The target was a DUF2750 domain-containing protein from an unclassified Streptomyces.

Target sequence: MPIPEESPTGFHALYWTRSDFEDGRPGRRRPILGWDESGEPLTVDEHGKRVAASSLPDFHSVVQRPRILAALPGAGWGVAWNVSPEGDQTAIAPVISWVVYSDGAVLPVADVIGGGHLQPLDLTDGDLRLIPPIDSAG

Starting nanobody sequence: QVQLVESGGGLVQPGGSLRLSCAASRSITSNYAVGWYRQAPGKERESVASHHNGSRSHYADSVKGRFTISRDNAKNTVYLQMNSLKPEDTAVYYCTTINIKVDSGSWGQGTQVTVSS

Predicted complex (target, then binder):
């Protein structure tokens, strides 16, 4: 699992739509390379041209994420969640890796959306729960 | 999932003020970027204002100096103060949040703002 490329300023522009929200897709990032004279944050478009970050479609915000320190193996862990309103059916996906952040957070990466859509998961934001490895010695 | 409920919209005369509120169902502290979008009939959605902890707030050119985004973490609420309102500010305003570690979040259902004499 590749670690996202760091920004030279430490900031990124996030791009995110209502349909991304409705379909459970994560936002997209572009690095902030600097600011113009009026304080407008600058990035590059898909052609390599420097542009205002807010001029590109679906601009949401400028963010500064804690640094990613490491990506560790999933080590046989799983993530489970409910797939029915009654909570009587669950789905499970393997944790592919763990992302370690400079603020001490450690988040699992798994394909909860489906279709190979890997992203770090915040277990405090839903009904996701960790499943320990089978036959891991206690 | 964070649920977002907007309020404070309505009808106001040009030059007037409104304060939009967005109540979040859970904590929206340092892990969240917050933002407001608007969409007028027949137009594309546009980002109006956004903020992330430790970063300068961003505003669309059309609202700079008139609108201010803020938040009260103790109340889990995001605000948009809208001053010197113009008819072109008429739109449905949507509150949004994104967890910046996972780049996903929530989108409110919107509140109507109408600026008309």
């Amino acid at each position: 699992m590749p670690i996202p490329e760091e920004s030279p300023t430490g900031f990124h522009a996030l791009y995110w739509t209502r349909s991304d929200f409705e379909d459970g897709r994560p936002g997209r990032r572009r690095p902030i390379l600097g600011w113009d004279e009026s304080g407008e944050p600058l990035t590059v478009d898909e052609h390599g041209k420097r542009v205002a970050a807010s001029s590109l479609p679906d601009f949401h915000s400028v963010v500064q994420r804690p640094r990613i320190l490491a990506a560790l193996p999933g080590a046989g862990w799983g993530v489970a969640w409910n797939v029915s309103p009654e909570g009587d059916q669950t789905a499970i996906a393997p944790v592919i890796s763990w992302v370690v952040y400079s603020d001490g957070a450690v988040l699992p990466v798994a394909d909860v959306i489906g279709g190979g859509h890997l992203q770090p998961l915040d277990l405090t934001d839903g009904d996701l729960r960790l499943i320990p490895p089978i036959d891991s010695a206690g | 999932q964070v649920q977002l409920v907007e309020s404070g919209g309505g009808l106001v005369q040009p030059g007037g003020s409104l304060r939009l509120s967005c109540a979040a169902s859970r904590s929206i502290t340092s892990n969240y970027a917050v933002g407001w979008y608007r969409q007028a009939p027949g137009k594309e959605r546009e980002s109006v204002a956004s903020h992330h902890n430790g970063s300068r707030s961003h505003y669309a050119d059309s609202v700079k100096g008139r609108f201010t985004i803020s938040r009260d973490n103790a109340k889990n609420t995001v605000y948009l103060q809208m001053n010197s309102l113009k008819p072109e500010d008429t739109a449905v305003y949507y509150c949004t949040t994104i967890n910046i570690k996972v780049d996903s979040g929530s989108w409110g259902q919107g509140t109507q703002v109408t600026v008309s004499s």

All structures and binding outcomes described here were predicted computationally rather than measured.

## Mutant 1

The starting nanobody received p.Val34Ile + p.Asn99Ile + p.Gly105Asp. Its Asn99, in CDR3, had hydrogen-bonded to target Asp122, while Val34 and Gly105 made only marginal contact. Predicted affinity decreased sharply, and no reliable binding pose emerged. Isoleucine's side chain cannot hydrogen-bond, which may have contributed.

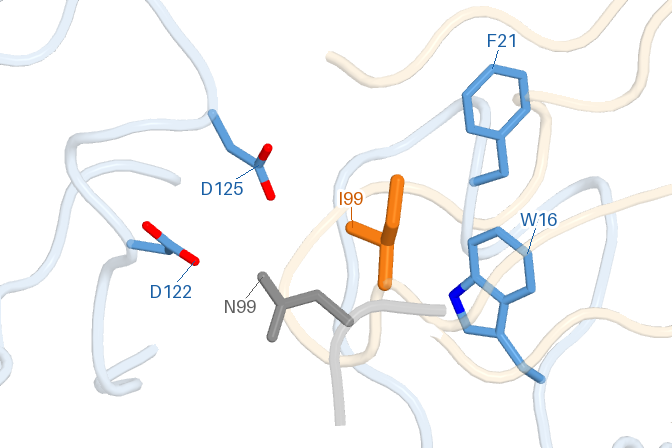
Binder p.Asn99Ile overlaid on the parent pose, with the old side chain gray, the new one orange and target residues, including Asp122 and Asp125, blue. Here and below, any dashes link polar atoms that lie close in one sampled model; the description keeps to bonds found in a majority of the models.

## Mutant 2

In p.Tyr32Leu + p.Ile98Val + p.Val102Gly + p.Asp103Arg, the replaced binder Asp103 had formed salt bridges with target Arg29 and Arg65. Binder Tyr32 had bonded to target Asp125, and Ile98 and Val102 had supplied CDR3 packing. The mutant scored far below the parent sequence and could not be placed confidently. An arginine facing two target arginines probably caused repulsion, although its effect was not isolated.

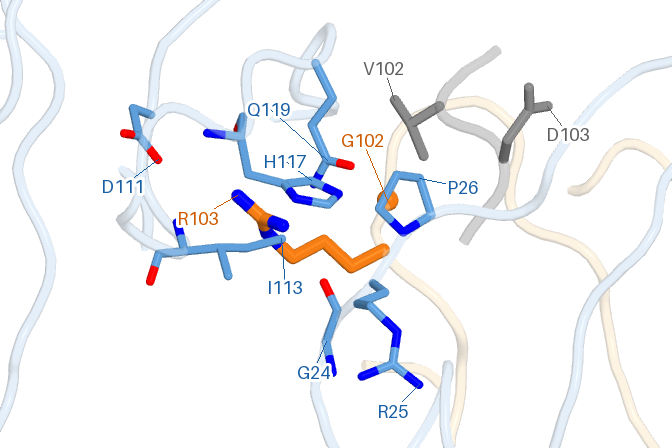
Binder p.Val102Gly + p.Asp103Arg overlaid on the parent pose, with target Arg25, Pro26, Asp111 and His117.

## Mutant 3

The mutations p.Arg26Leu + p.Gly35Val + p.Ser50Thr + p.Asp103Ser spanned all three CDRs. Binder Arg26 and Ser50 had bonded to the target backbone at Thr124 and His60, respectively, and binder Asp103 had paired with the target arginines. The modelled interaction became much weaker, with no dependable pose. Losing the negative charge at position 103 was one plausible cause.

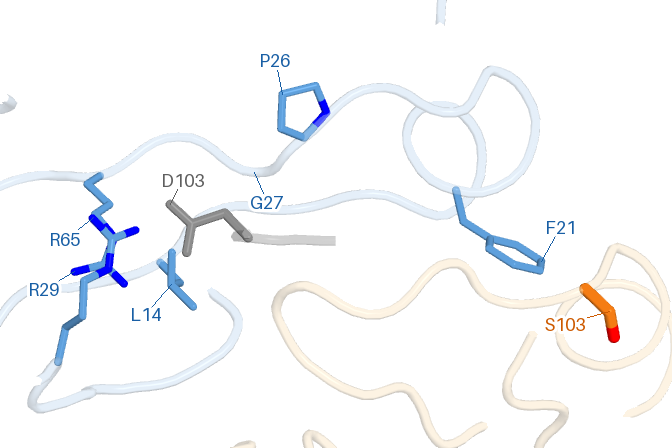
Binder p.Asp103Ser overlaid on the parent pose, with target Gly27, Arg29 and Arg65.

## Mutant 4

Next came p.Tyr32Val + p.Ile100Asp + p.Gly105Val. Binder Ile100, in CDR3, had rested against target Val63 and Arg65, and Tyr32 had bonded to target Asp125. The combination was predicted to be strongly deleterious. Asp100 formed salt bridges with target Arg29 and Arg65, and Val105 met target Trp16, but Val32 had no stable contact and several hydrogen bonds elsewhere disappeared. The added charge pairing apparently could not offset these losses.

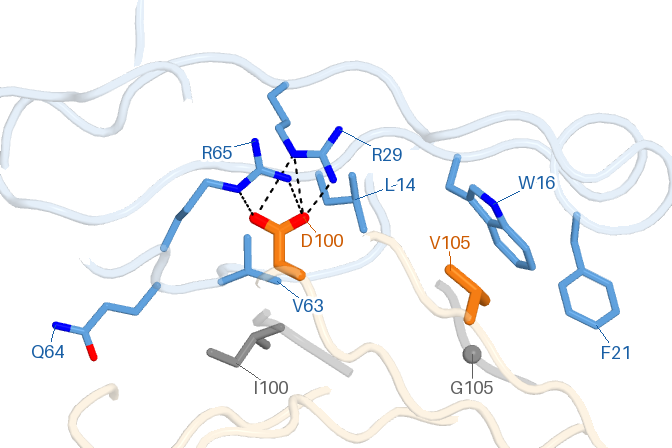
Binder p.Ile100Asp + p.Gly105Val with target Trp16, Arg29, Val63 and Arg65.

## Mutant 5

The set p.Tyr32Phe + p.Ile100Val + p.Val102Phe + p.Gly105Tyr altered the same positions plus binder Val102, which had lain along target Pro120, Leu121 and Asp122. Predicted affinity fell steeply. Phe102 additionally reached target Leu107, and Tyr105 bonded to the backbone of target Gly27. However, Phe32 lacked the hydroxyl that had engaged target Asp125, and position 100 lost its backbone hydrogen bonds, which may have outweighed the extra aromatic packing.

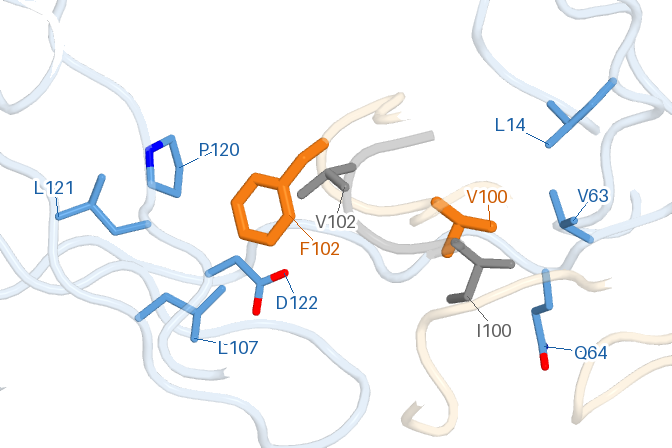
Binder p.Ile100Val + p.Val102Phe with target Val63, Leu107, Pro120 and Leu121.

## Mutant 6

With p.Val34Glu + p.Ile100Pro + p.Asp103Arg, two binder partners of target Arg29 and Arg65 changed together: Ile100 had engaged them through backbone hydrogen bonds, and Asp103 through salt bridges. This mutant scored far below the parent sequence, and its pose was uncertain. Proline may have distorted CDR3, compounding the charge reversal.

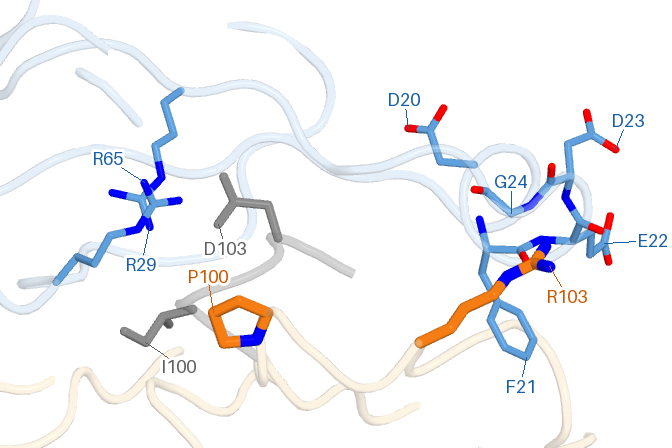
Binder p.Ile100Pro + p.Asp103Arg overlaid on the parent pose, with target Phe21, Arg29 and Arg65.

## Mutant 7

Before p.Ala33Arg + p.Ser50Asp + p.Ile100Leu, all three binder residues had faced the target strand running from His60 to Val63, Ala33 only loosely. The modelled interaction weakened greatly, leaving no trustworthy pose. A long arginine and a charged aspartate may have fitted poorly where small, neutral residues had lined this strand.

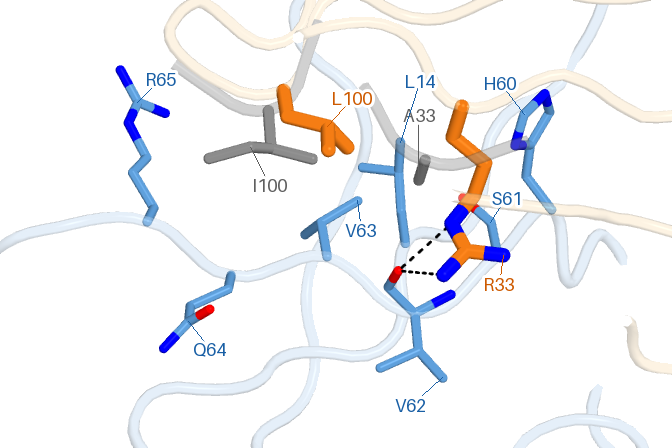
Binder p.Ala33Arg + p.Ile100Leu with target His60, Ser61, Val63 and Arg65.

## Mutant 8

This mutant carried p.Gly35Tyr + p.Arg56His + p.Ile98Trp + p.Ser104Val. Binder Ile98 had nestled against target Leu14, Trp16 and His60, while the other three only grazed the target. Predicted affinity decreased markedly, and the complex could not be modelled with confidence. Crowding was a likely reason, since two large aromatics replaced residues adjoining target His60.

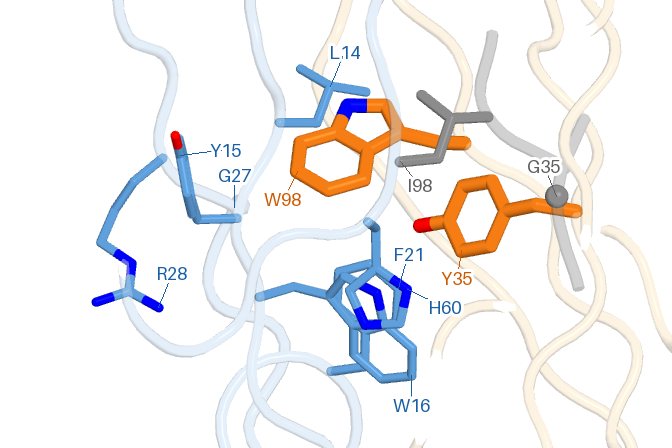
Binder p.Gly35Tyr + p.Ile98Trp with target Leu14, Trp16 and His60.

## Mutant 9

The mutations p.His52Ser + p.Lys101Tyr + p.Ser104Asn fell in CDR2 and CDR3. Binder Lys101 had lain against target Tyr101, Ala105 and Leu107 and formed a salt bridge with target Asp103. His52 had contacted target Val63 and Gln64, and Ser104 had brushed target Trp16. The combination was predicted to be beneficial and became the parent sequence.

The binder's new Tyr101 kept the packing, added target Pro66 and hydrogen-bonded to target Asp103. Asn104 bonded to the backbone of target Gly24 and met Pro26, while Ser52 stayed against target Val63. A ring tipped with a hydroxyl plausibly suited the largely nonpolar patch and its acidic edge, though the gain could not be assigned to one mutation.

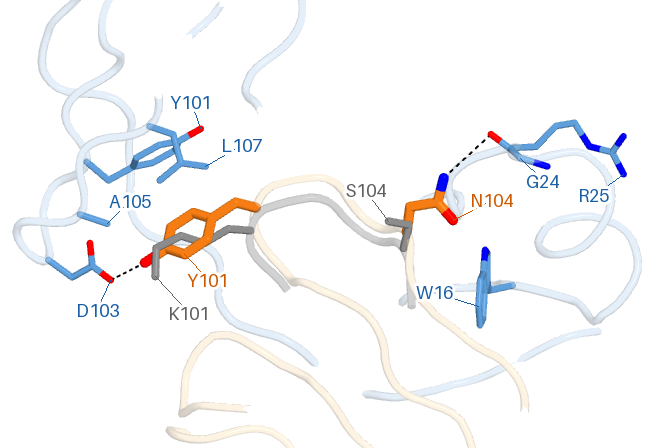
Binder p.Lys101Tyr + p.Ser104Asn with target Gly24, Tyr101, Asp103 and Leu107.

## Mutant 10

The new parent sequence received p.Val34Ala + p.Asn99Ser + p.Val102Ile. Its Asn99 had bonded to target Asp122, whereas Val34 only skimmed target His60, and Val102 now lay loosely by target Pro26 and Pro120. Predicted affinity increased, and all three mutations were carried forward. Ser99 preserved the hydrogen bond, Ile102 settled against target Leu121 and Asp122, and binder Asn31 gained a bond to target Asp103. Ala34 remained marginal. Slightly more bulk at position 102 may have improved the fit.

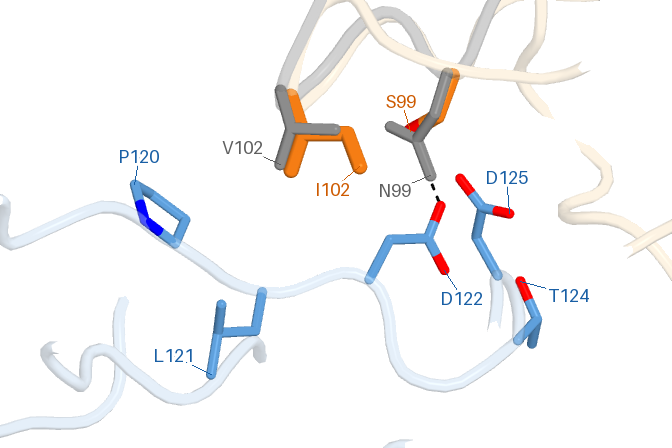
Binder p.Asn99Ser + p.Val102Ile with target Pro120, Leu121 and Asp122.

## Mutant 11

In p.Ser55Thr + p.Arg56Lys + p.Tyr101Glu, the replaced binder tyrosine had covered the patch beside target Asp103. Ser55 had contacted target Phe11 and Val62, and Arg56 had no consistent partner. The mutant scored far below the parent sequence and lacked a reliable pose. Glutamate probably both sacrificed ring packing and repelled target Asp103.

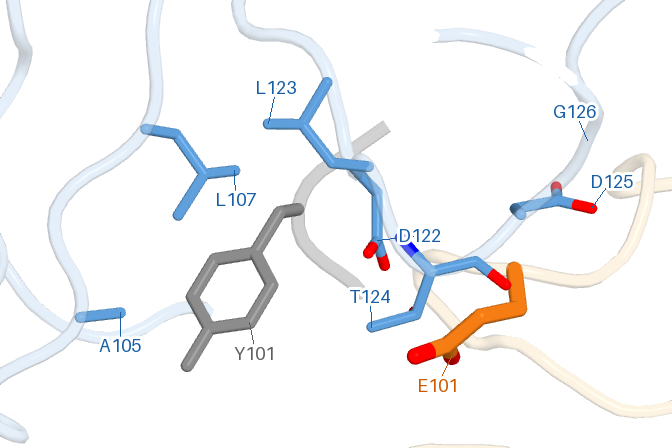
Binder p.Tyr101Glu overlaid on the parent pose, with target Ala105, Leu107 and Asp122.

## Mutant 12

The set p.Ile98Gly + p.Ser99Gly + p.Ile102Phe was confined to CDR3. Binder Ile98 had contacted target Leu14, Trp16 and His60, while Ser99 and Ile102 both met target Asp122. The changes were predicted to be highly deleterious, and no convincing pose was found. Consecutive glycines likely loosened the loop as well as removing side-chain contacts.

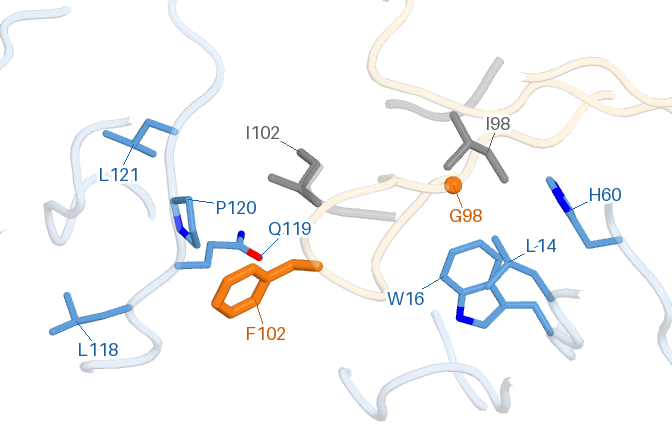
Binder p.Ile98Gly + p.Ile102Phe with target Leu14, Trp16, His60 and Leu121.

## Mutant 13

The mutations p.Ile100Val + p.Tyr101Lys + p.Ile102Thr + p.Asn104Ser returned positions 101 and 104 to their starting residues. Binder Ile100 and Tyr101 had both touched target Pro66, Ile102 had met target Leu121, and Asn104 had bonded to target Gly24. The modelled interaction got weaker. Lys101 regained its salt bridge with target Asp103, and Val100 and Thr102 still packed, but Ser104 lost target Gly24 and Pro26. That loss, along with rearranged hydrogen bonds elsewhere, may have accounted for the decline.

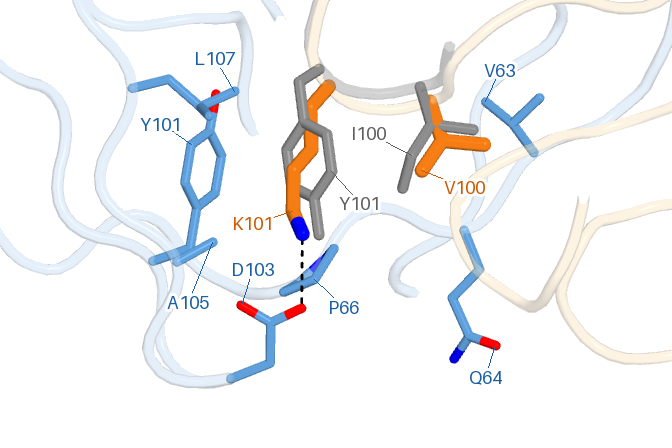
Binder p.Ile100Val + p.Tyr101Lys with target Val63, Pro66, Tyr101 and Asp103.

## Mutant 14

Before p.Ser50Asp + p.Thr97Val + p.Ile98Leu + p.Ile100Val, binder Ser50 had bonded to the backbone of target His60, Thr97 had grazed target Trp16, and both isoleucines had supplied nonpolar packing. Predicted affinity dropped substantially. Leu98 kept the same partners and Val97 remained marginal, but Asp50 bonded to target Val62 instead, and Val100 lost target Pro66 and Arg29. Small shifts along the target strand may have accumulated, although the contacts did not clearly explain so large a drop.

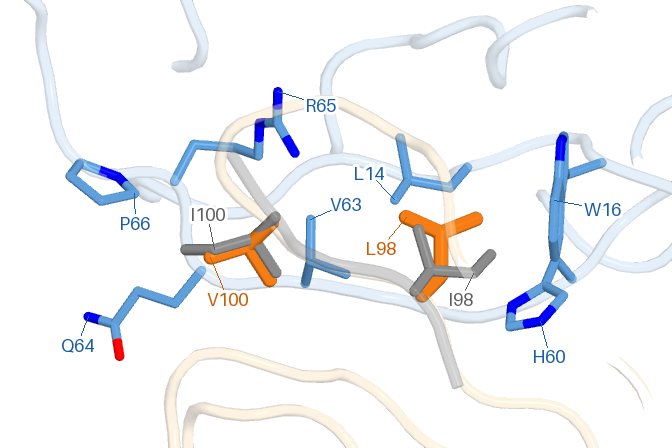
Binder p.Ile98Leu + p.Ile100Val with target Leu14, Trp16, His60, Val63 and Pro66.

## Mutant 15

The set p.Ile28Leu + p.Thr29Ser + p.Ser57Pro + p.His58Trp changed CDR1 and CDR2. Binder His58 had bonded to target Glu40 and rested on Pro41 and Phe59. Ile28 and Thr29 had been peripheral, and Ser57 had no stable contact. The mutant scored above the parent sequence and replaced it.

Trp58 retained histidine's partners and also reached target Ser54, and Ser29 bonded to target Asp122, although binder Lys64 lost its salt bridge with target Glu40. The larger indole may have extended the packing while still donating a hydrogen bond. Leu28 and Pro57 gained no contacts, and individual contributions were not separated.

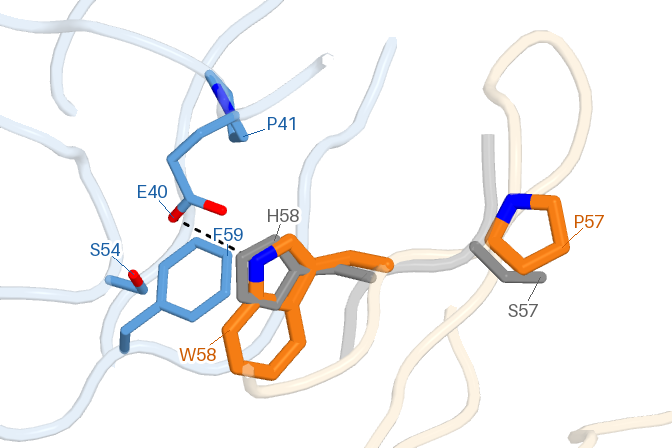
Binder p.Ser57Pro + p.His58Trp with target Glu40, Pro41, Ser54 and Phe59.

## Final design and target preferences

Mutant 15, which also carried the mutations of mutants 9 and 10, was the best design and scored far above the starting nanobody.

Final sequence: QVQLVESGGGLVQPGGSLRLSCAASRSLSSNYAAGWYRQAPGKERESVASHSNGSRPWYADSVKGRFTISRDNAKNTVYLQMNSLKPEDTAVYYCTTISIYIDNGSWGQGTQVTVSS

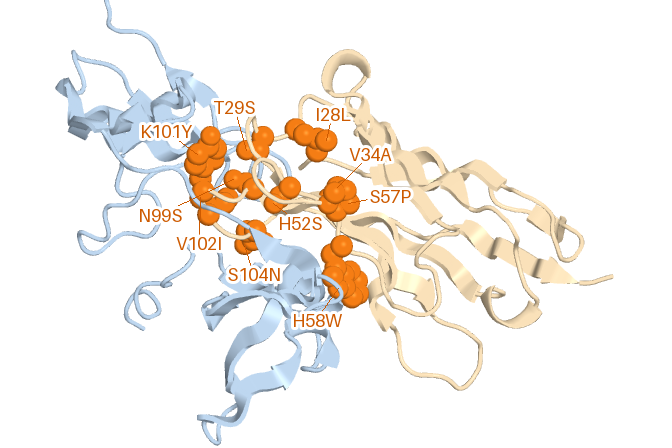
The final complex, with the target pale blue, the binder pale orange and side chains that differ from the start as orange spheres.

The predictions favored a CDR3 combining nonpolar packing with matched charge. Binder Ile98 lay against target Leu14, Trp16 and His60, binder Ile100 against target Val63 and Pro66, and binder Asp103 paired with target Arg29 and Arg65. Every mutant altering any of these three scored lower, although always alongside other mutations. Framework Tyr37 and Trp107, never varied, added contacts around target Trp16.

Around this core, the predictions favored hydrogen-bonding aromatics at binder positions 58 and 101, isoleucine at 102, asparagine at 104 and small polar serines at 29, 50, 52 and 99. They disfavored combinations that removed the negative charge at binder position 103, put an acid at 50, 100 or 101, enlarged Gly35 or Gly105, replaced Tyr32, or introduced phenylalanine at 102 or glycines at 98 and 99.